# Antibody substitutions against human collagen XVI

The surface this antibody covers on the human collagen alpha-1(XVI) chain (COL16A1) is a patch of strands edged by loops. It mixes charged, polar and aromatic side chains.

Target sequence: GFNLIHRLSLMKTSAIKKIRNPKGPLILRLGAAPVTQPTRRVFPRGLPEEFALVLTLLLKKHTHQKTWYLFQVTDANGYPQISLEVNSQERSLELRAQGQDGDFVSCIFPVPQLFDLRWHKLMLSVAGRVASVHVDCSSASSQPLGPRRPMRPVGHVFLGLDAEQGKPVSFDLQQVHIYCDP

Starting antibody variable domains: VH: QVQLVESGGGLVKPGGSLRLSCAASGFLFSNYWMHWIRQAPGKGLEWVSYIYQGNSWTRYADSVKGRFTISRDNAKSSLYLQMNSLRAEDTAVYYCARTFSGVYPFDYWGQGTLVTVSS VL: DIQMTQSPSSLSASVGDRVTITCQASQDISNYLNWYQQKPGKAPKLLIYAASWLHTGVPSRFSGSGSGTDFTFTISGLQPEDIATYYCQQYDDLPYTFGGGTKVEIK

In silico complex, binder last:
């Protein structure tokens, strides 16, 4: 798997506050600085076409009026290859990826449980023509996903980016991993 | 191919109302933020409003706030602009355009529809 | 509101000439700047986004550079079909704002 805490250099970014948690893993407080790295540094062969993205995160109250990219990979021109967007007003996640036909393919997952100001484990699985979301111990919410363009190891990876104004979004994080075998 | 076609423009007296439509085809409409941009005759471009992928999130230029309402019907792949309390300075060609989100460019525009506000 | 000052307002040049248009923002907008081409009677078309990246299908004679407050758009060898008005546009903060436009003509 890919430990994105390491590959996005989160421990080396001084503006990201590290909070000791005696009852669990270290807490990374995001939002003070952009979290981005070249895709080639994070995924040298590109993001796998089938993968699981796993986060342990806490969404904060002031983000409830924001739409923002929890996770995004761009191409060399800065245009999105894949994005996972938090729509706080609808309390949902939207996955969008470049499709084989030149437009984006997408699916939407209701996730009202993420917005209770508590820690949650979120898993997004992308396999074949299906994407699925789990929150904590819940049953998977699965949606069809159209055929995707292959991911290329170009551009940048972003974590926590405001979709309206491109600024860092505040949230707390304990885990972020990509597994190649979902 | 991506196509955006505006309609509903015309001549209206000051204080009147008009509703513009934009019909989209060739792409999955619900994937995109939609915008209205206007251009007064012989003048430059002015952003008017946007709407998120649903109807839950809108923004307006100060010059139109309170008078214009943007909306969309994703089932019909259509964008709308309800314009009330029209003024002479609202006279313009109105374009619809799309973006992936607020941090991406207007990559496709419609042909525009002319609104003339005159006594 | 972020003011976008575009110059010149018009220019005339010969086929093959190098044409340069500038755009100045009233505050730092990083690289959040687009360039559009508008031919008479037509809708604008995206040429360049993020200050320097060519949109798909745009000829390589078009280029952009700059960051912060000062931006430059260049046509390296003017062609007859490049007669148009060119606009810069910032997307760093709402409201999105455009430059006043530069009308490019052939001598």
């Amino acid at each position: 798997g890919f430990n994105l805490i390491h590959r996005l250099s989160l421990m080396k970014t001084s503006a990201i506050k590290k909070i000791r948690n005696p009852k669990g893993p270290l807490i990374l407080r995001l939002g003070a600085a952009p979290v981005t790295q070249p895709t080639r540094r994070v995924f040298p062969r590109g993001l796998p076409e089938e993968f699981a993205l796993v986060l342990t995160l806490l969404l904060k109250k002031h983000t409830h009026q924001k739409t923002w990219y929890l996770f995004q990979v761009t191409d060399a021109n800065g245009y999105p290859q894949i994005s996972l967007e938090v729509n706080s007003q609808e309390r949902s996640l939207e996955l969008r990826a470049q499709g084989q036909d030149g437009d984006f393919v997408s699916c939407i997952f209701p996730v009202p449980q993420l917005f209770d100001l508590r820690w949650h484990k979120l898993m997004l699985s992308v396999a074949g023509r299906v994407a699925s979301v789990h929150v904590d111990c819940s049953s998977a919410s699965s949606q069809p996903l159209g055929p995707r363009r292959p991911m290329r190891p170009v551009g940048h990876v972003f974590l926590g980016l405001d979709a309206e104004q491109g600024k860092p979004v505040s949230f707390d994080l304990q885990q972020v991993h990509i597994y190649c075998d979902p | 191919q991506v196509q955006l076609v505006e309609s509903g423009g015309g001549l209206v007296k000051p204080g009147g109302s008009l509703r513009l439509s934009c019909a989209a085809s060739g792409f999955l409409f619900s994937n995109y933020w939609m915008h209205w941009i206007r251009q007064a005759p012989g003048k430059g471009l002015e952003w008017v409003s946007y709407i998120y992928q649903g109807n839950s999130w809108t923004r307006y230029a100060d010059s139109v706030k309170g008078r214009f309402t943007i909306s969309r019907d994703n089932a019909k792949s259509s964008l709308y602009l309800q314009m009330n309390s029209l003024r002479a300075e609202d006279t313009a060609v109105y374009y619809c355009a799309r973006t992936f989100s607020g941090v991406y460019p207007f990559d496709y525009w419609g042909q525009g529809t002319l609104v003339t506000v005159s006594s | 509101d972020i003011q976008m000052t575009q110059s010149p307002s018009s220019l005339s040049a010969s086929v093959g000439d190098r044409v340069t248009i500038t755009c100045q923002a009233s505050q730092d907008i990083s690289n959040y700047l687009n360039w559009y081409q508008q031919k008479p009677g037509k809708a604008p078309k995206l040429l360049i986004y993020a200050a320097s990246w060519l949109h798909t299908g745009v000829p390589s004679r078009f280029s952009g550079s700059g960051s912060g407050t000062d931006f430059t758009f260049t046509i390296s060898g003017l062609q007859p079909e490049d007669i148009a008005t060119y606009y810069c546009q910032q997307y760093d903060d709402l409201p999105y704002t455009f430059g006043g436009g530069t009308k490019v003509e052939i001598k």

All structures and outcomes here are computed rather than measured, and real binding may differ. Each candidate is built on, and compared with, the best design so far, called the template. Numbering runs sequentially along each chain.

## Histidine in place of heavy-chain Trp57

The starting antibody has no reliably modelled position on the target, so this tryptophan in the CDR-H2 loop has no known partners. Is the histidine candidate a poorer binder than the template?

Prediction: No, it is expected to be about equivalent.

Its placement is also uncertain, so contacts explain nothing here. The template stays.

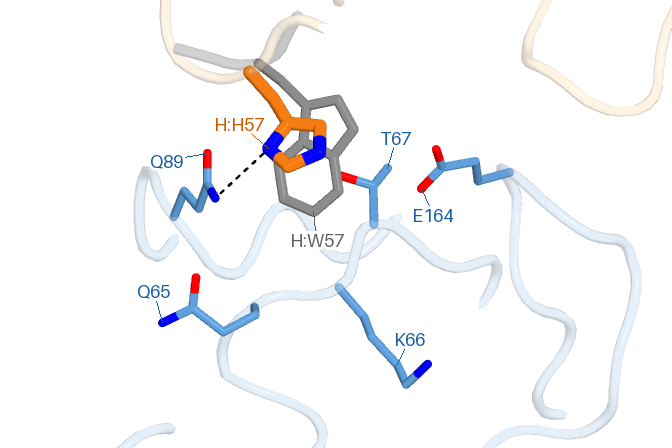
Histidine (orange) in place of heavy-chain Trp57 (gray), with target Gln65, Lys66, Thr67 and Gln89 in blue. These views use one predicted model apiece and draw its polar contacts as dashes; some don't hold up in repeat predictions, and the text doesn't count them.

## Lysine in place of heavy-chain Val103

This short, branched CDR-H3 residue likewise has no assignable contacts. Does lysine make the antibody a better binder?

Prediction: Yes, a far better one as modelled.

The antibody now has a well-defined position. Lys103 lies against target Gln165 and Gly166 and hydrogen-bonds to the Gln165 backbone. Its reach and amino group, which valine lacks, probably help anchor the loop. This becomes the template.

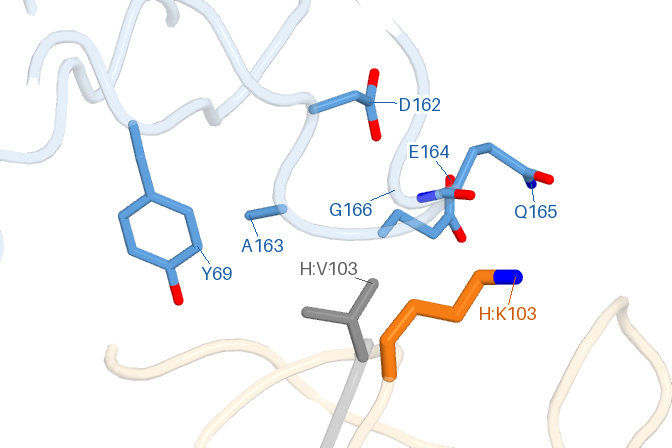
Lysine in place of heavy-chain Val103, with target Ala163, Glu164, Gln165 and Gly166.

## Arginine in place of heavy-chain Tyr50

Tyr50, in CDR-H2, rests against target Glu164 and hydrogen-bonds to it. Would arginine strengthen the antibody's grip?

Prediction: No, the computed grip weakens sharply.

No dependable binding arrangement remains. Although a positive charge looks suited to glutamate, the ring's shape may matter more. Tyrosine stays.

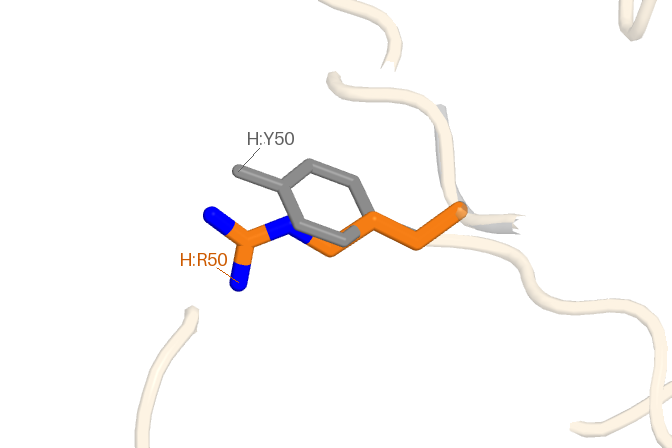
Arginine in place of heavy-chain Tyr50, with the template overlaid on the new pose and no target residue close enough to draw.

## Tryptophan in place of heavy-chain Phe100

Phe100, in CDR-H3, nestles among target Tyr69, Pro80, Arg96 and Phe104. Is the tryptophan candidate a poorer binder than the template?

Prediction: Yes, it is predicted to be far poorer.

The antibody can no longer be placed with confidence. The double ring may be too bulky for this space, and phenylalanine is kept.

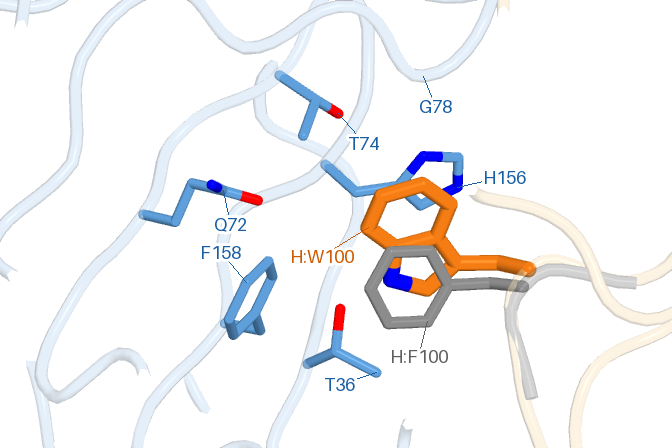
Tryptophan in place of heavy-chain Phe100, with the template overlaid on the new pose, beside target Gln72, Thr74, His156 and Phe158.

## Histidine in place of heavy-chain Phe100

The same phenylalanine meets largely nonpolar surfaces, including target Pro80 and Phe104. Does histidine's smaller ring make a better binder?

Prediction: No, a much worse one is expected.

The arrangement is again unresolved. A polar ring plausibly suits these neighbours poorly. The template is unchanged.

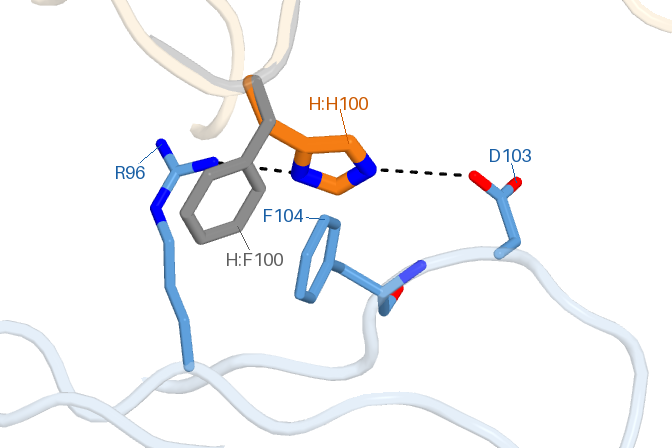
Histidine in place of heavy-chain Phe100, with the template overlaid on the new pose, beside target Arg96, Asp103 and Phe104.

## Asparagine in place of light-chain Trp53

Trp53, in CDR-L2, leans on target Asn77. Would asparagine strengthen the grip?

Prediction: Yes, it strengthens modelled binding.

Asn53 keeps that contact and adds a hydrogen bond to the Asn77 backbone. A compact amide seems to match this polar loop better than a large ring. The substitution is carried forward.

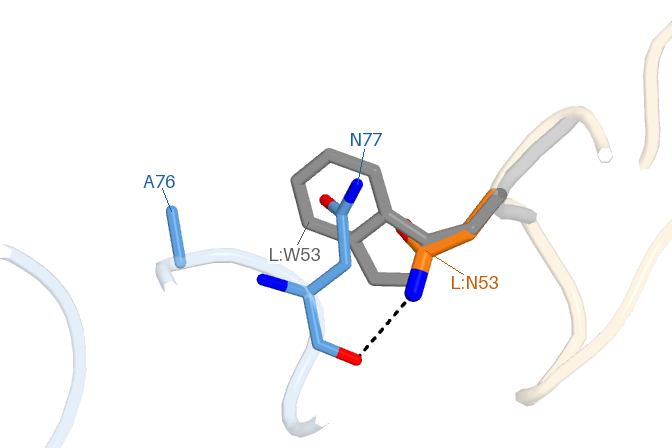
Asparagine in place of light-chain Trp53, with target Ala76 and Asn77.

## Isoleucine in place of heavy-chain Phe100

In this template, Phe100 keeps its ring contacts and also hydrogen-bonds to target Arg96 through its backbone. Is the isoleucine candidate a poorer binder?

Prediction: Yes, its computed binding is poorer.

Ile100 touches target Tyr79, Pro80 and Phe104 but loses Tyr69 and Arg96. Heavy-chain Asn31 also loses contacts, though hydrogen bonds form elsewhere. A branched hydrophobic group apparently replaces a flat ring only in part. Phenylalanine remains.

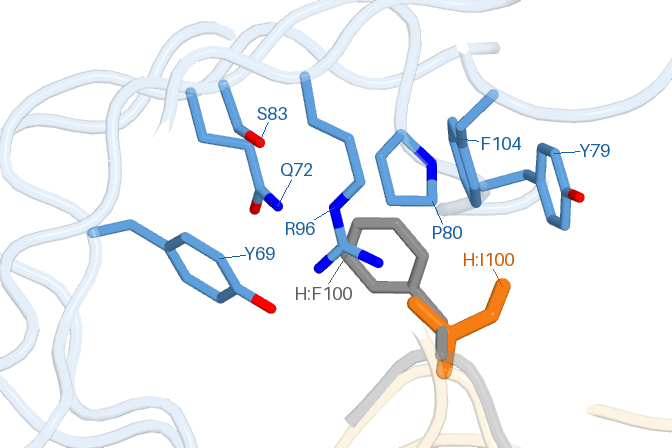
Isoleucine in place of heavy-chain Phe100, with target Tyr69, Tyr79, Pro80, Arg96 and Phe104.

## Threonine in place of heavy-chain Gly54, tyrosine in place of light-chain Asn53

Gly54, in CDR-H2, has no lasting target contact, while Asn53 bonds to the backbone of target Asn77. Do threonine and tyrosine together make a better binder?

Prediction: No, they are predicted to make a worse one.

Thr54 only grazes target Glu90, and Tyr53 touches Asn77 without the hydrogen bond. Heavy-chain Tyr52 also loses target Thr67. The missing bonds may matter, but neither substitution can be blamed alone. Neither is kept.

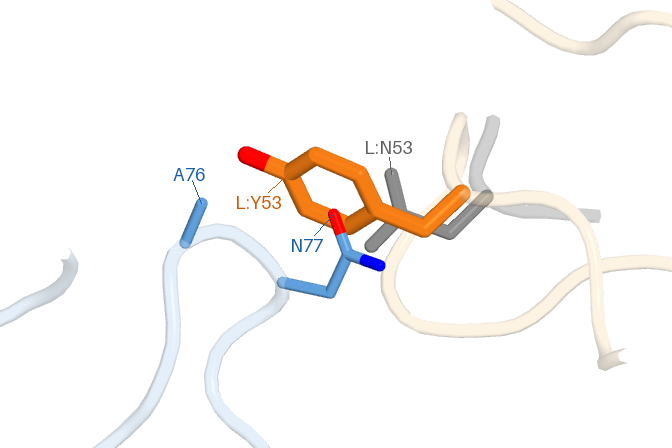
Tyrosine in place of light-chain Asn53, with target Ala76 and Asn77.

## Asparagine in place of heavy-chain Tyr50, glutamine in place of heavy-chain Trp57

Tyr50 engages target Glu164, and Trp57 covers target Gln65, Lys66, Thr67 and Gln89. Would these two amides strengthen the grip?

Prediction: No, the modelled grip is far weaker.

The complex becomes uncertain. Removing both rings probably sacrifices broad packing surfaces, though their separate roles cannot be untangled. The template stands.

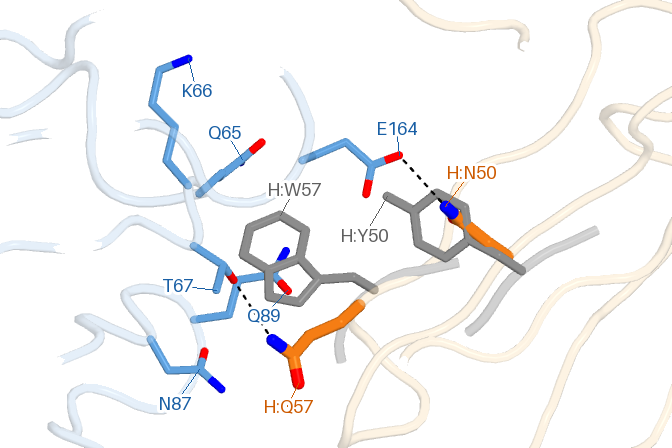
Asparagine in place of heavy-chain Tyr50 and glutamine in place of heavy-chain Trp57, with target Gln65, Lys66, Thr67, Gln89 and Glu164.

## Serine in place of heavy-chain Gly54, methionine in place of heavy-chain Gly102

Gly54 has no steady partner, but Gly102, in CDR-H3, hydrogen-bonds backbone to backbone with target Ala163. Is the candidate with serine and methionine a poorer binder?

Prediction: Yes, it is expected to be much poorer.

No trustworthy placement emerges. Methionine might obstruct the close backbone approach, although serine could also contribute. Both glycines stay.

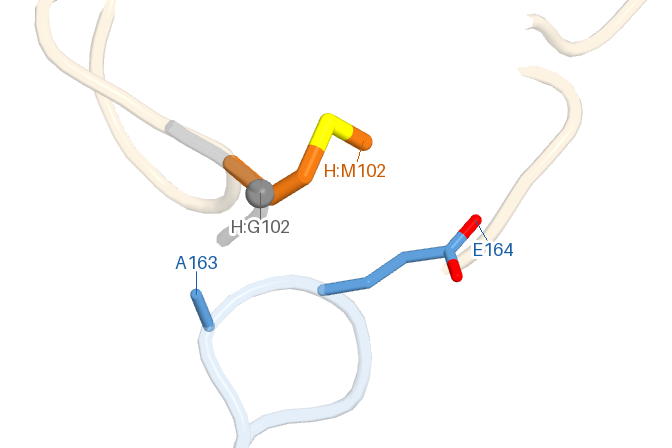
Methionine in place of heavy-chain Gly102, with target Ala163 and Glu164.

## Threonine in place of heavy-chain Leu28, arginine in place of heavy-chain Gly54

Leu28, in CDR-H1, hydrogen-bonds through its backbone to target Asp103, while Gly54 still lacks a regular contact. Do threonine and arginine make a better binder?

Prediction: Yes, computed binding improves.

Thr28 preserves the backbone bond, and Arg54 forms salt bridges with target Glu90 and Glu94. Heavy-chain Ser56 gains a hydrogen bond to Glu90, and heavy-chain Tyr32 meets target Phe104. Charge pairing is a plausible reason, but neither substitution is tested alone. Both enter the template.

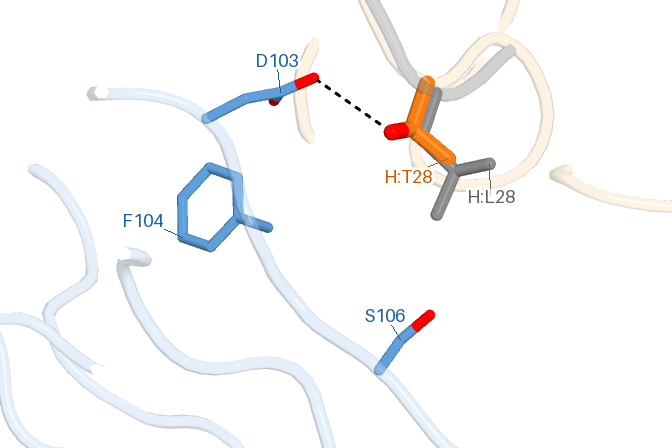
Threonine in place of heavy-chain Leu28, with target Asp103, Phe104 and Ser106.

## Asparagine in place of heavy-chain Phe100

Phe100 still sits among target Tyr69, Pro80, Arg96 and Phe104. Would asparagine tighten the antibody's hold?

Prediction: No, the predicted hold weakens greatly.

Asn100 retains Pro80, Phe104 and the backbone bond to Arg96, but stops packing against Tyr69 and Arg96. Heavy-chain Asn31 and Tyr32 lose packing too, despite gains elsewhere. A small polar group probably underfills the site. Phenylalanine is retained.

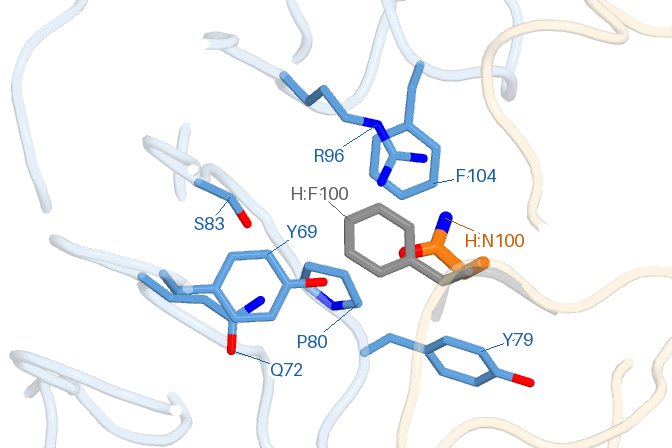
Asparagine in place of heavy-chain Phe100, with target Tyr69, Pro80, Arg96 and Phe104.

## Threonine in place of heavy-chain Lys103

Lys103 runs along target Gln165 and Gly166, bonding to the Gln165 backbone. Is the threonine candidate a poorer binder than the template?

Prediction: Yes, it is modelled as poorer.

Thr103 touches Gln165 but loses the hydrogen bond and Gly166, and the contacts of heavy-chain Tyr104 shift. Like valine, threonine is probably too short. Lysine stays.

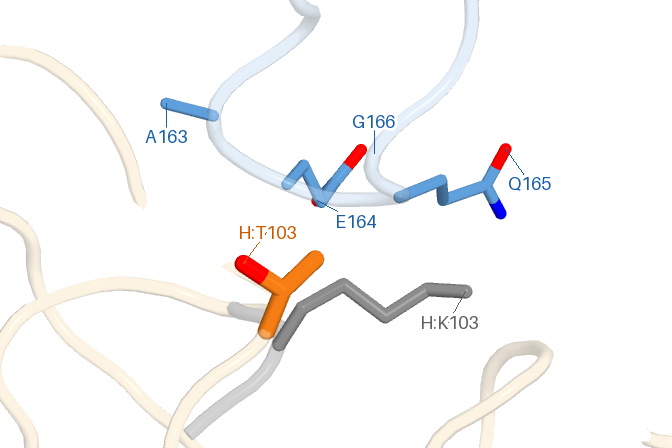
Threonine in place of heavy-chain Lys103, with target Ala163, Glu164, Gln165 and Gly166.

## Leucine in place of heavy-chain Tyr52

Tyr52, in CDR-H2, touches and hydrogen-bonds to target Thr67, Glu85 and Asn87. Does leucine make a better binder?

Prediction: No, expected binding is about the same.

Leu52 keeps only the packing against Thr67. Heavy-chain Trp57 gains contacts with target Thr67, Ser88 and Gln89, which may compensate, though the contacts do not fully explain the tie. The template is unchanged.

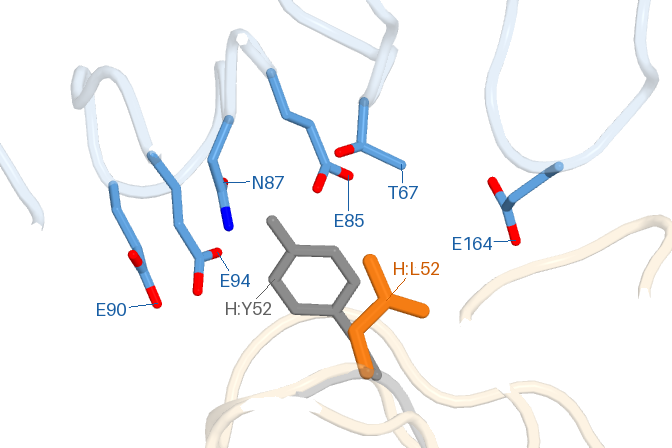
Leucine in place of heavy-chain Tyr52, with target Thr67, Glu85 and Asn87.

## The resulting design

The best candidate carries heavy-chain Thr28, Arg54 and Lys103 with light-chain Asn53. It has a confidently modelled interface and is predicted to bind far better than the start.

Its sequence: VH: QVQLVESGGGLVKPGGSLRLSCAASGFTFSNYWMHWIRQAPGKGLEWVSYIYQRNSWTRYADSVKGRFTISRDNAKSSLYLQMNSLRAEDTAVYYCARTFSGKYPFDYWGQGTLVTVSS VL: DIQMTQSPSSLSASVGDRVTITCQASQDISNYLNWYQQKPGKAPKLLIYAASNLHTGVPSRFSGSGSGTDFTFTISGLQPEDIATYYCQQYDDLPYTFGGGTKVEIK

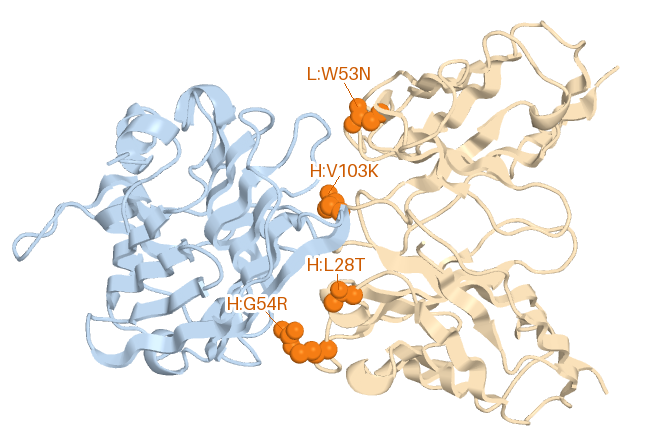
The whole final complex, with the target pale blue, the antibody pale orange and side chains that differ from the start as orange spheres.

## What this target wants from a binder

The predictions favor an interface led by the heavy chain. In CDR-H3 they prefer phenylalanine at 100, whose flat, nonpolar ring fits among target Tyr69, Pro80, Arg96 and Phe104, and a long hydrogen-bond donor, lysine, at 103. In CDR-H2 they favor tyrosine at 50 against target Glu164. Arginine at 54, facing target Glu90 and Glu94, is favored at least alongside heavy-chain Thr28, while position 52 accepts tyrosine or leucine. At light-chain 53, they prefer a small amide that bonds to the backbone of target Asn77.

The predictions disfavor larger, polar or branched replacements for heavy-chain Phe100, short branched residues at 103, and arginine at 50. On the less direct evidence of paired substitutions, they also argue against adding bulk at heavy-chain Gly102 or removing the rings of heavy-chain Tyr50 and Trp57 together.